# Side-chain swaps in a minibinder against a DUF1488 family protein

A phenylalanine in a target loop sits at the heart of this site, touched by two binder helices and flanked by a lysine and a proline. The target is a DUF1488 family protein from Sulfuricurvum sp., and the binder is a 66-residue helical miniprotein. All structures here are modeled, so every effect on binding is a prediction rather than a measurement.

Target sequence: MQNRHRLGRKMNIQFNLQGSTPWAVDKGISFIAKVDGNNVTCTVTKEYLTDCDPVNKERSDIDKFNANKYRIQSIAEDKIRNKIFPVIINKSDLK

Starting binder: SEEELLEFYKQEIRNNIQVLIDDFDEEELLEVADGLIEVFEAHGASDRLVRRLRRFARRLIRRLMQ

Backbone model:
């Protein structure tokens, strides 16, 4: 049975695109989501990364992102599907 | 260069608007664009670049909606 509340709103969201890698920005780490063929930049804040990966203080922001990549991407996907743009993952998103 | 940044940020605005165009009205799209430009400003975009991007976003969204 189709979801009546979501008819016609199916999105194709892809992460980890070939030739695309996360990169450092002033506020944290940015990465690409491909949403129905459109490249959408997502950003996860340094504050989120520090709180989600607190055990190893020596780990770089990129290393923290990569260690928690699927969790971060799942949050980004939820924001995209709920049309919460721009896509920013901050410490309030930590569960 | 600033011109290269301008073109990069313009493309970011287009990409976000394209995802939302079928579900948002003009006012909602303008709010998204303003939010995105605030992110660019927080990442060091100059006041001049910010003003150019706001003008671009308003023109783009108006054109796409009508």

Each mutant is compared with its parent, the best design up to that point.

## L to V at position 36

Binder L36, in helix 2, rests against target P86. With valine there, predicted target affinity is far lower than the parent's, and the swap is dropped. No reliable binding pose emerges; in this parent, the shorter side chain may leave the proline too poorly covered.

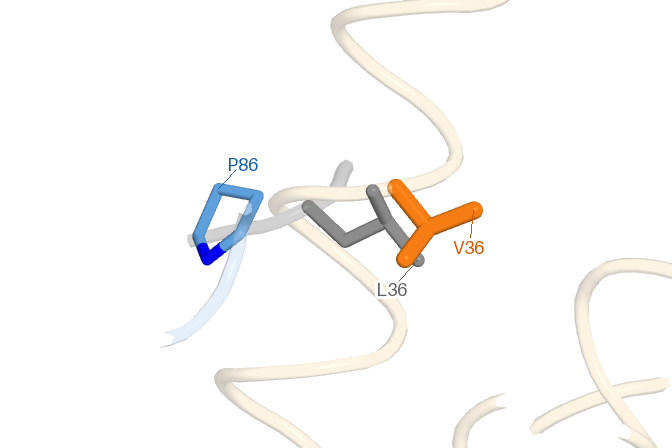
L to V at position 36 beside target P86, with the old side chain gray, the new one orange and the target blue. Only one of the repeated predictions is pictured each time, with dashes for its possible hydrogen bonds; the text goes by what most predictions agree on, which may be fewer bonds.

## V to R at position 19, L to E at position 36

Binder V19, in helix 1, nestles among target V35, N38 and F85, while L36 meets target P86. Carrying both swaps, the binder is expected to attach far less firmly, so the parent stays. The mutant cannot be placed with confidence, plausibly because both swaps bring charge into largely nonpolar contacts.

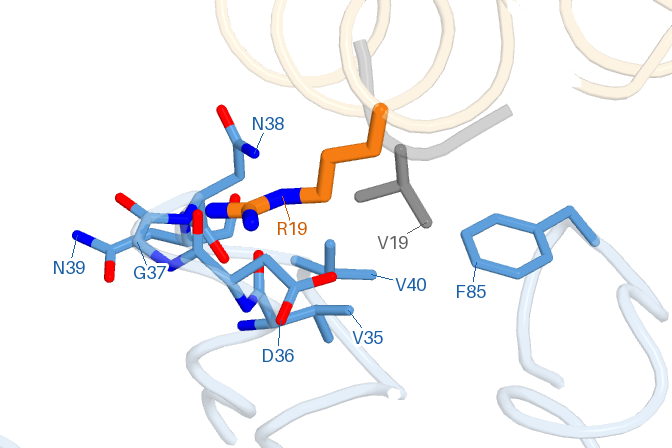
V to R at position 19, laid onto the parent's pose near target V35, N38 and F85.

## Q to E at position 11

Binder Q11, in helix 1, has no lasting contact with the target. The complex with the glutamate mutant is predicted to hold together more tightly, and this mutant becomes the parent. E11 finds no steady partner either, so contacts do not explain the gain.

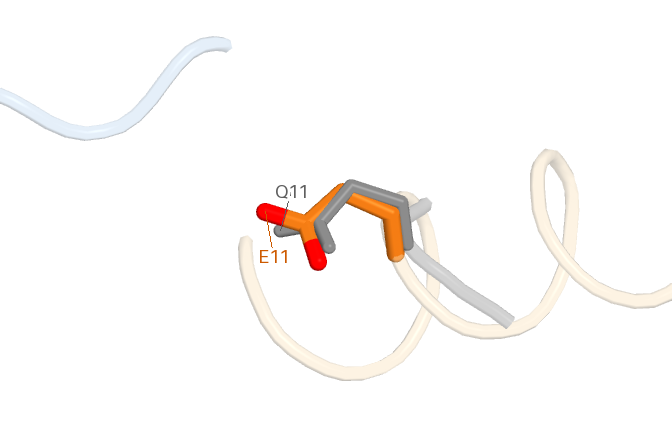
Q to E at position 11, with no target residue close enough to draw.

## H to M at position 43

Binder H43, in helix 2, leans on target V25. The methionine mutant's computed affinity is lower than the parent's, and histidine stays. M43 only grazes target V25 and D26, suggesting that a flexible chain fits this loop less well than a flat ring.

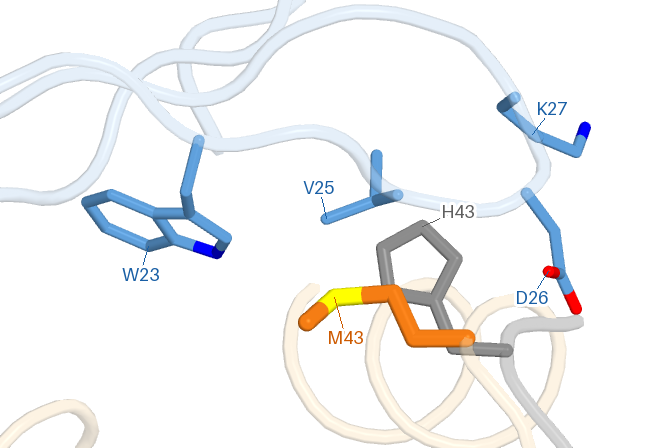
H to M at position 43 near target W23, V25, D26 and K27.

## E to Y at position 12

Binder E12, in helix 1, lies against target T41 and hydrogen-bonds to its side chain and backbone. Carrying tyrosine, the binder is predicted to attach far less firmly, and the swap is discarded. Its pose is uncertain, but a bulky phenol probably cannot reproduce the carboxylate's bonds to this strand.

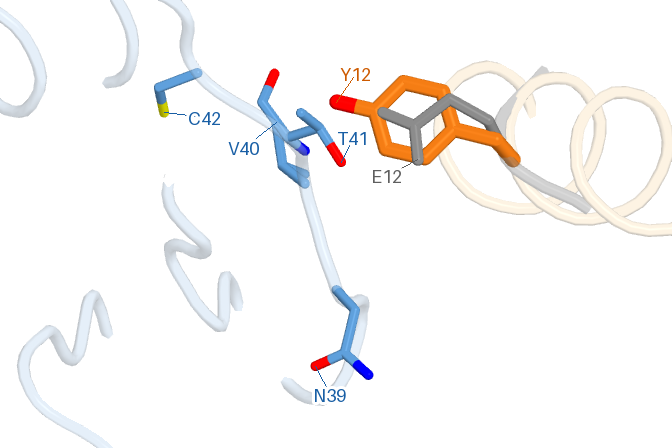
E to Y at position 12, laid onto the parent's pose near target V40, T41 and C42.

## V to A at position 19

Binder V19 sits between target V35, N38 and F85. The modeled complex with the alanine mutant is far weaker, so valine remains. No dependable pose results, and a lone methyl group is likely too small to fill the space.

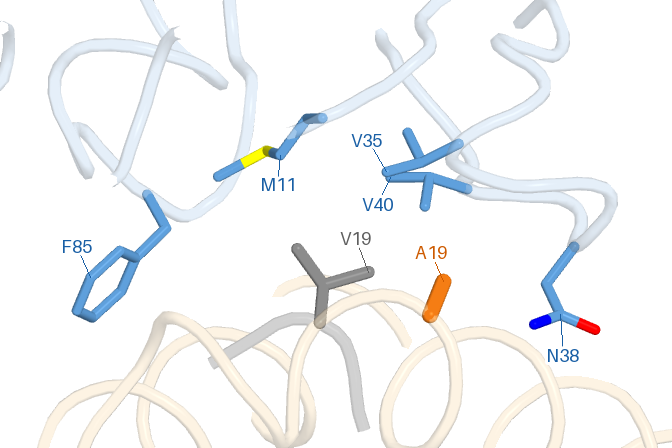
V to A at position 19 among target M11, V35, N38, V40 and F85.

## N to D at position 16, L to I at position 36

Binder N16, in helix 1, touches target F85, and binder L36 touches the neighboring P86. Predicted affinity falls far below that of the parent, which is retained. The mutant has no convincing pose. A negative charge against the aromatic ring could be responsible, as could altered branching beside the proline.

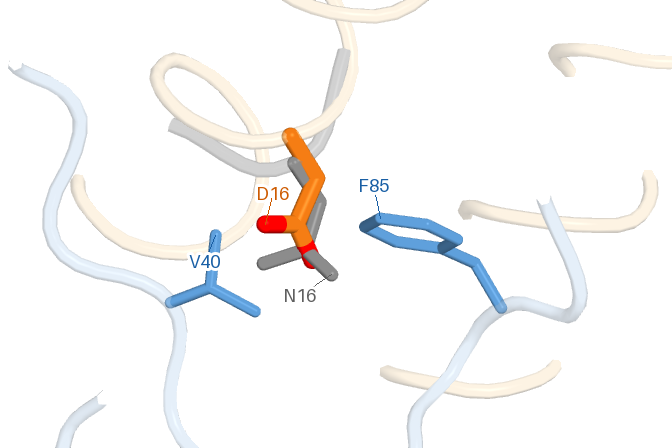
N to D at position 16, laid onto the parent's pose near target V40 and F85.

## G to Y at position 35

Binder G35, in helix 2, just brushes target P86. With tyrosine, the binder is expected to attach far less firmly, and glycine stays. The binding position is unresolved, perhaps because the helix passes too close to the target loop to admit a ring.

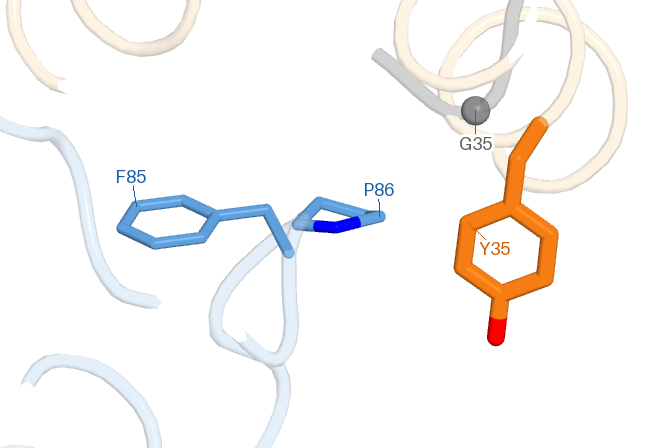
G to Y at position 35 beside target F85 and P86.

## L to K at position 20, H to N at position 43

Binder L20, in helix 1, lies across target K83 and F85, while H43 meets target V25. The complex with this mutant is predicted to be far looser, and neither swap is kept. No trustworthy pose emerges. The new lysine may repel target K83, though losing the histidine ring could also matter.

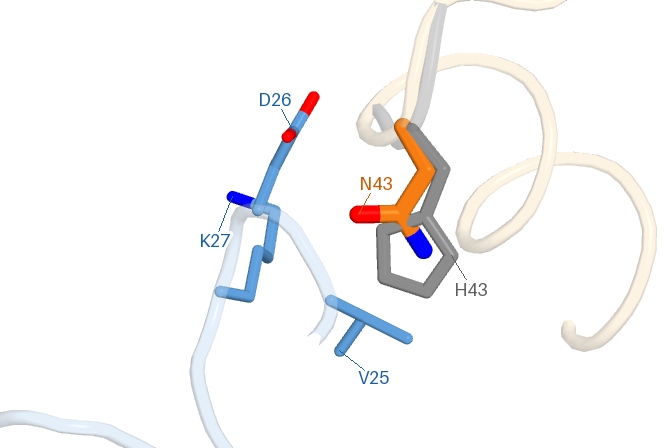
H to N at position 43, laid onto the parent's pose near target V25, D26 and K27.

## N to E at position 15, D to E at position 23

Binder N15, in helix 1, hydrogen-bonds to the backbone of target N39, and binder D23, in a loop, forms a salt bridge with target K83. The mutant's computed affinity is far lower, so the parent stands. With no reliable pose to inspect, one guess is that the longer side chains overshoot their partners.

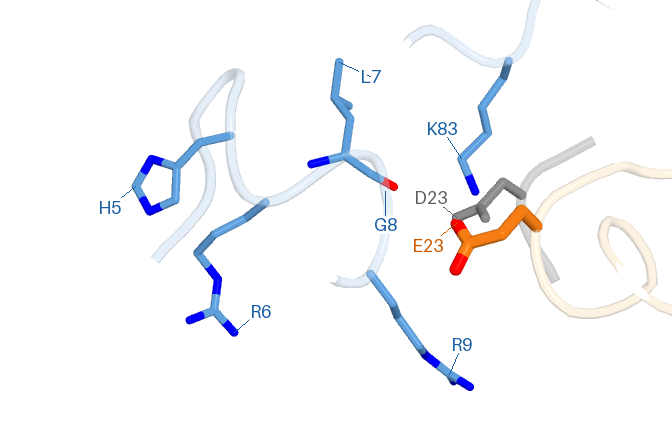
D to E at position 23 near target R6, R9 and K83.

## V to I at position 39

Binder V39, in helix 2, scarcely reaches target I88. Carrying isoleucine, the binder is predicted to attach more firmly, and the swap is carried forward. I39 settles against target P86 and I88, so its extra carbon appears to fill a nonpolar gap.

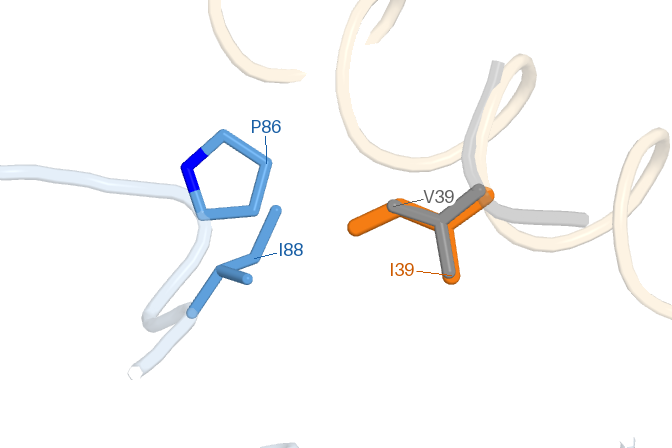
V to I at position 39 beside target P86 and I88.

## Q to N at position 18, A to L at position 42

In the parent, Q18 of helix 1 skims target N38, and A42 of helix 2 skims target D26 and K27. The complex with this mutant is modeled as tighter, and both swaps are kept. N18 hydrogen-bonds to target N38, L42 lightly touches target K27, and binder H43 trades target V25 for W23. The new hydrogen bond may help, but neither swap is tested alone.

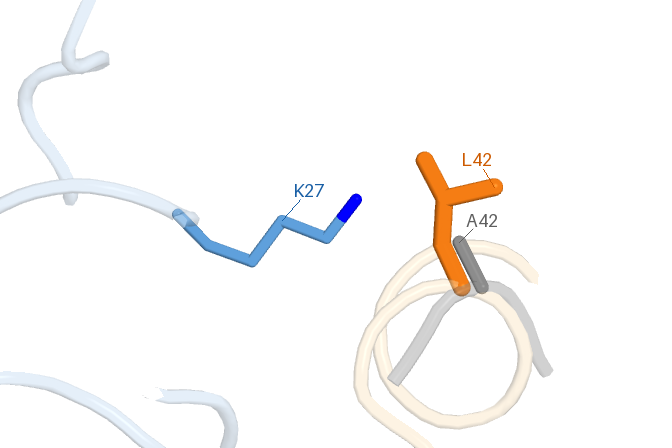
A to L at position 42 beside target K27.

## E to L at position 28, F to I at position 40

Binder E28 and F40, both in helix 2, make no consistent target contact. Predicted affinity is far lower for this mutant, and the parent stays. Neither new residue engages the target, yet the pose shifts: binder E12 loses its packing and backbone bond with target T41, and binder V32 leaves target F85. The swaps may disturb how the helices support the binding face.

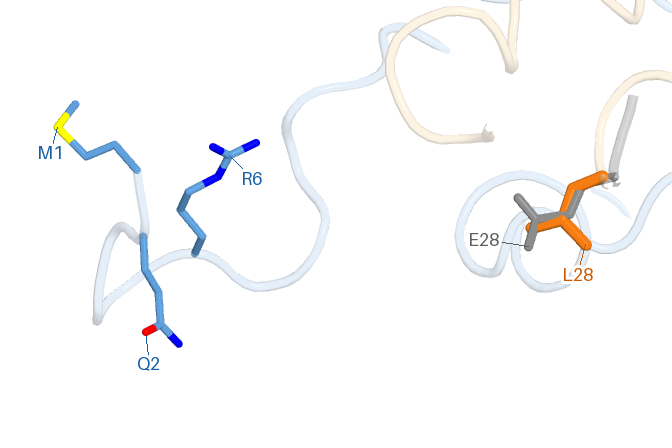
E to L at position 28 near target M1, Q2 and R6.

## D to E at position 22, L to V at position 36

Binder D22, in a loop, has no steady target partner, while L36 still rests on target P86. Carrying both swaps, the binder is expected to attach more firmly, and it becomes the parent. V36 keeps the proline contact and E22 gains no partner. Binder E12 loses its packing and backbone bond with target T41, and H43 leaves target W23, so contacts do not account for the gain.

The same valine fared far worse in the starting binder. Perhaps I39, which now also covers target P86, makes it tolerable, although E22 or other inherited swaps could contribute.

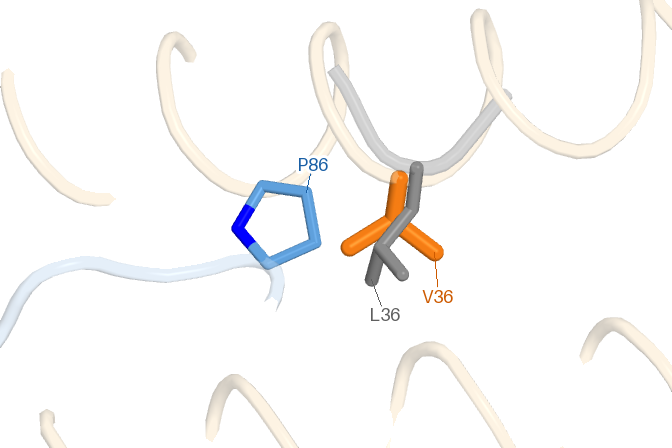
L to V at position 36 beside target P86.

## V to N at position 19, F to M at position 24

Binder V19 now touches target M11, V35, N38 and F85, and F24, in a binder loop, lies against target K83. The complex with this mutant is computed to be far weaker, and both swaps are dropped. No clear pose emerges. A polar amide probably suits the greasy patch poorly, though the lost ring may share the blame.

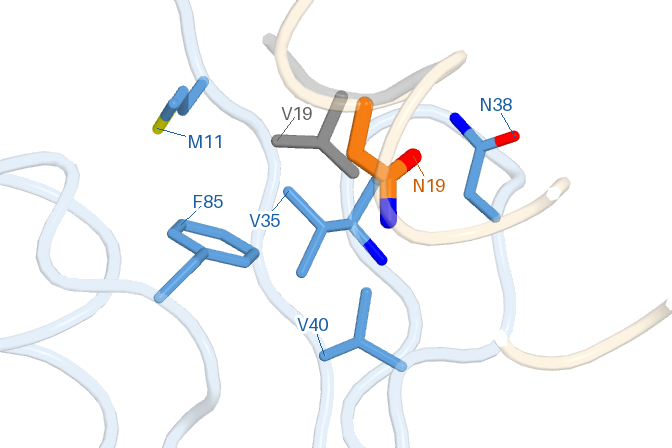
V to N at position 19, laid onto the parent's pose near target M11, V35, N38 and F85.

## L to A at position 53

Binder L53, in helix 3, makes no sustained target contact. The alanine mutant's predicted affinity is higher than the parent's, and the swap is adopted. A53 also stays off the target, while binder H43 gains contact with target D26. A small adjustment between the helices might explain this indirect effect.

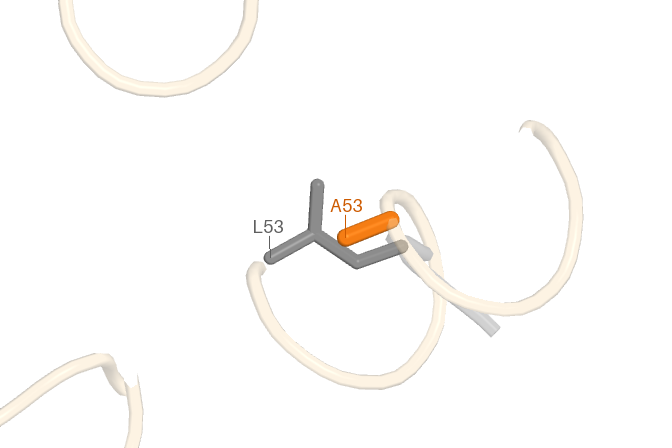
L to A at position 53, with no target residue close enough to draw.

## H to R at position 43

Binder H43 now fits against target V25, D26 and K27. Carrying arginine, the binder is predicted to attach less firmly, so histidine remains. R43 makes only glancing contact with target D26 and T41, which suggests that shape matters more here than a charge complementary to the aspartate.

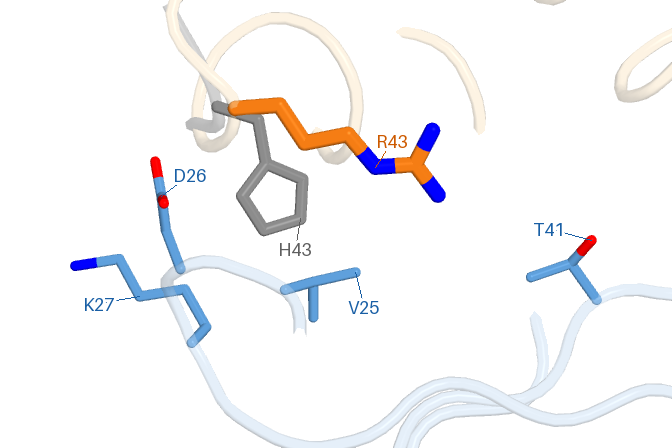
H to R at position 43 near target V25, D26, K27 and T41.

## N to Q at position 15, H to M at position 43

Binder N15 touches target N38 and N39, hydrogen-bonding to the latter's backbone, while H43 spans target V25 to K27. The modeled complex with this mutant is far looser, and neither swap is kept. Q15 preserves the asparagine's contacts and binder D23 regains its salt bridge with target K83, but M43 retains only target V25. Reduced loop coverage fits the earlier methionine result, though Q15 may add a cost of its own.

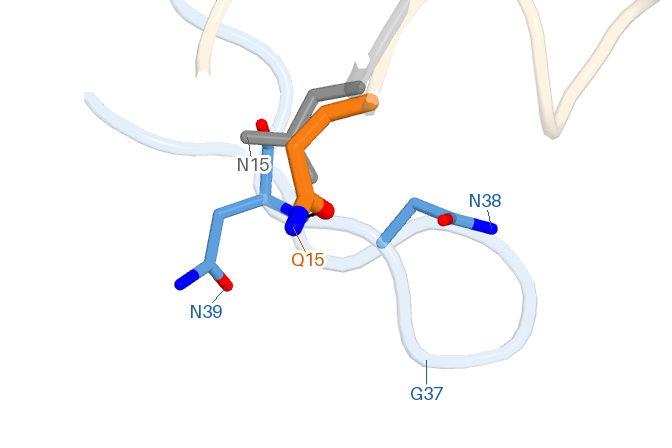
N to Q at position 15 near target G37, N38 and N39.

## The resulting binder and what the target wants

The best design overall is the mutant with L to A at position 53, which also inherits E11, N18, E22, V36, I39 and L42. It is predicted to bind far better than the starting binder, with a confidently modeled interface.

Final binder: SEEELLEFYKEEIRNNINVLIEDFDEEELLEVADGVIEIFELHGASDRLVRRARRFARRLIRRLMQ

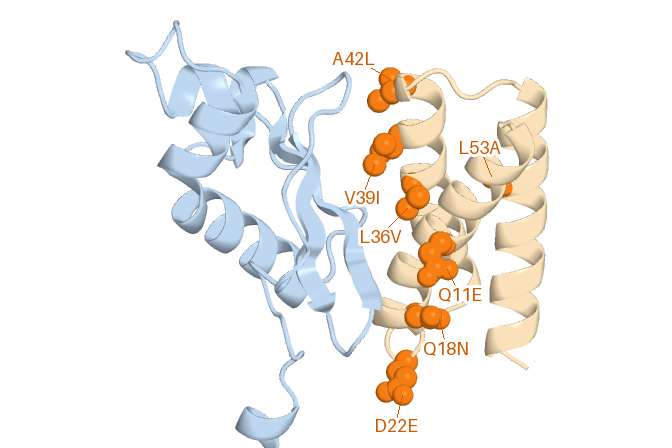
The final complex, with the target pale blue, the binder pale orange and side chains that differ from the start as orange spheres.

The predictions favor a closely fitted, mostly nonpolar surface around target F85, supplied by binder V19, L20 and V32 together with the neutral N16. Valine outperforms alanine at position 19, and paired swaps that put a polar or charged residue there also fare poorly. Target P86 and I88 favor isoleucine at binder position 39, with glycine preferred to a bulky ring at 35. Position 36 suits an aliphatic residue whose best size seems to depend on the surrounding sequence.

Along the target's strands, the favored design offers hydrogen bonds from binder E12, N15 and N18 to target T41, N39 and N38, respectively. Binder D23 and F24 meet target K83, and L42 meets target K27. At binder position 43, histidine suits the target's V25 to K27 loop better than methionine or arginine.

The predictions argue against new charges around target F85 and P86, and against trading E12 for an aromatic ring. Positions off the interface also deserve attention, since swaps there move predicted affinity in both directions.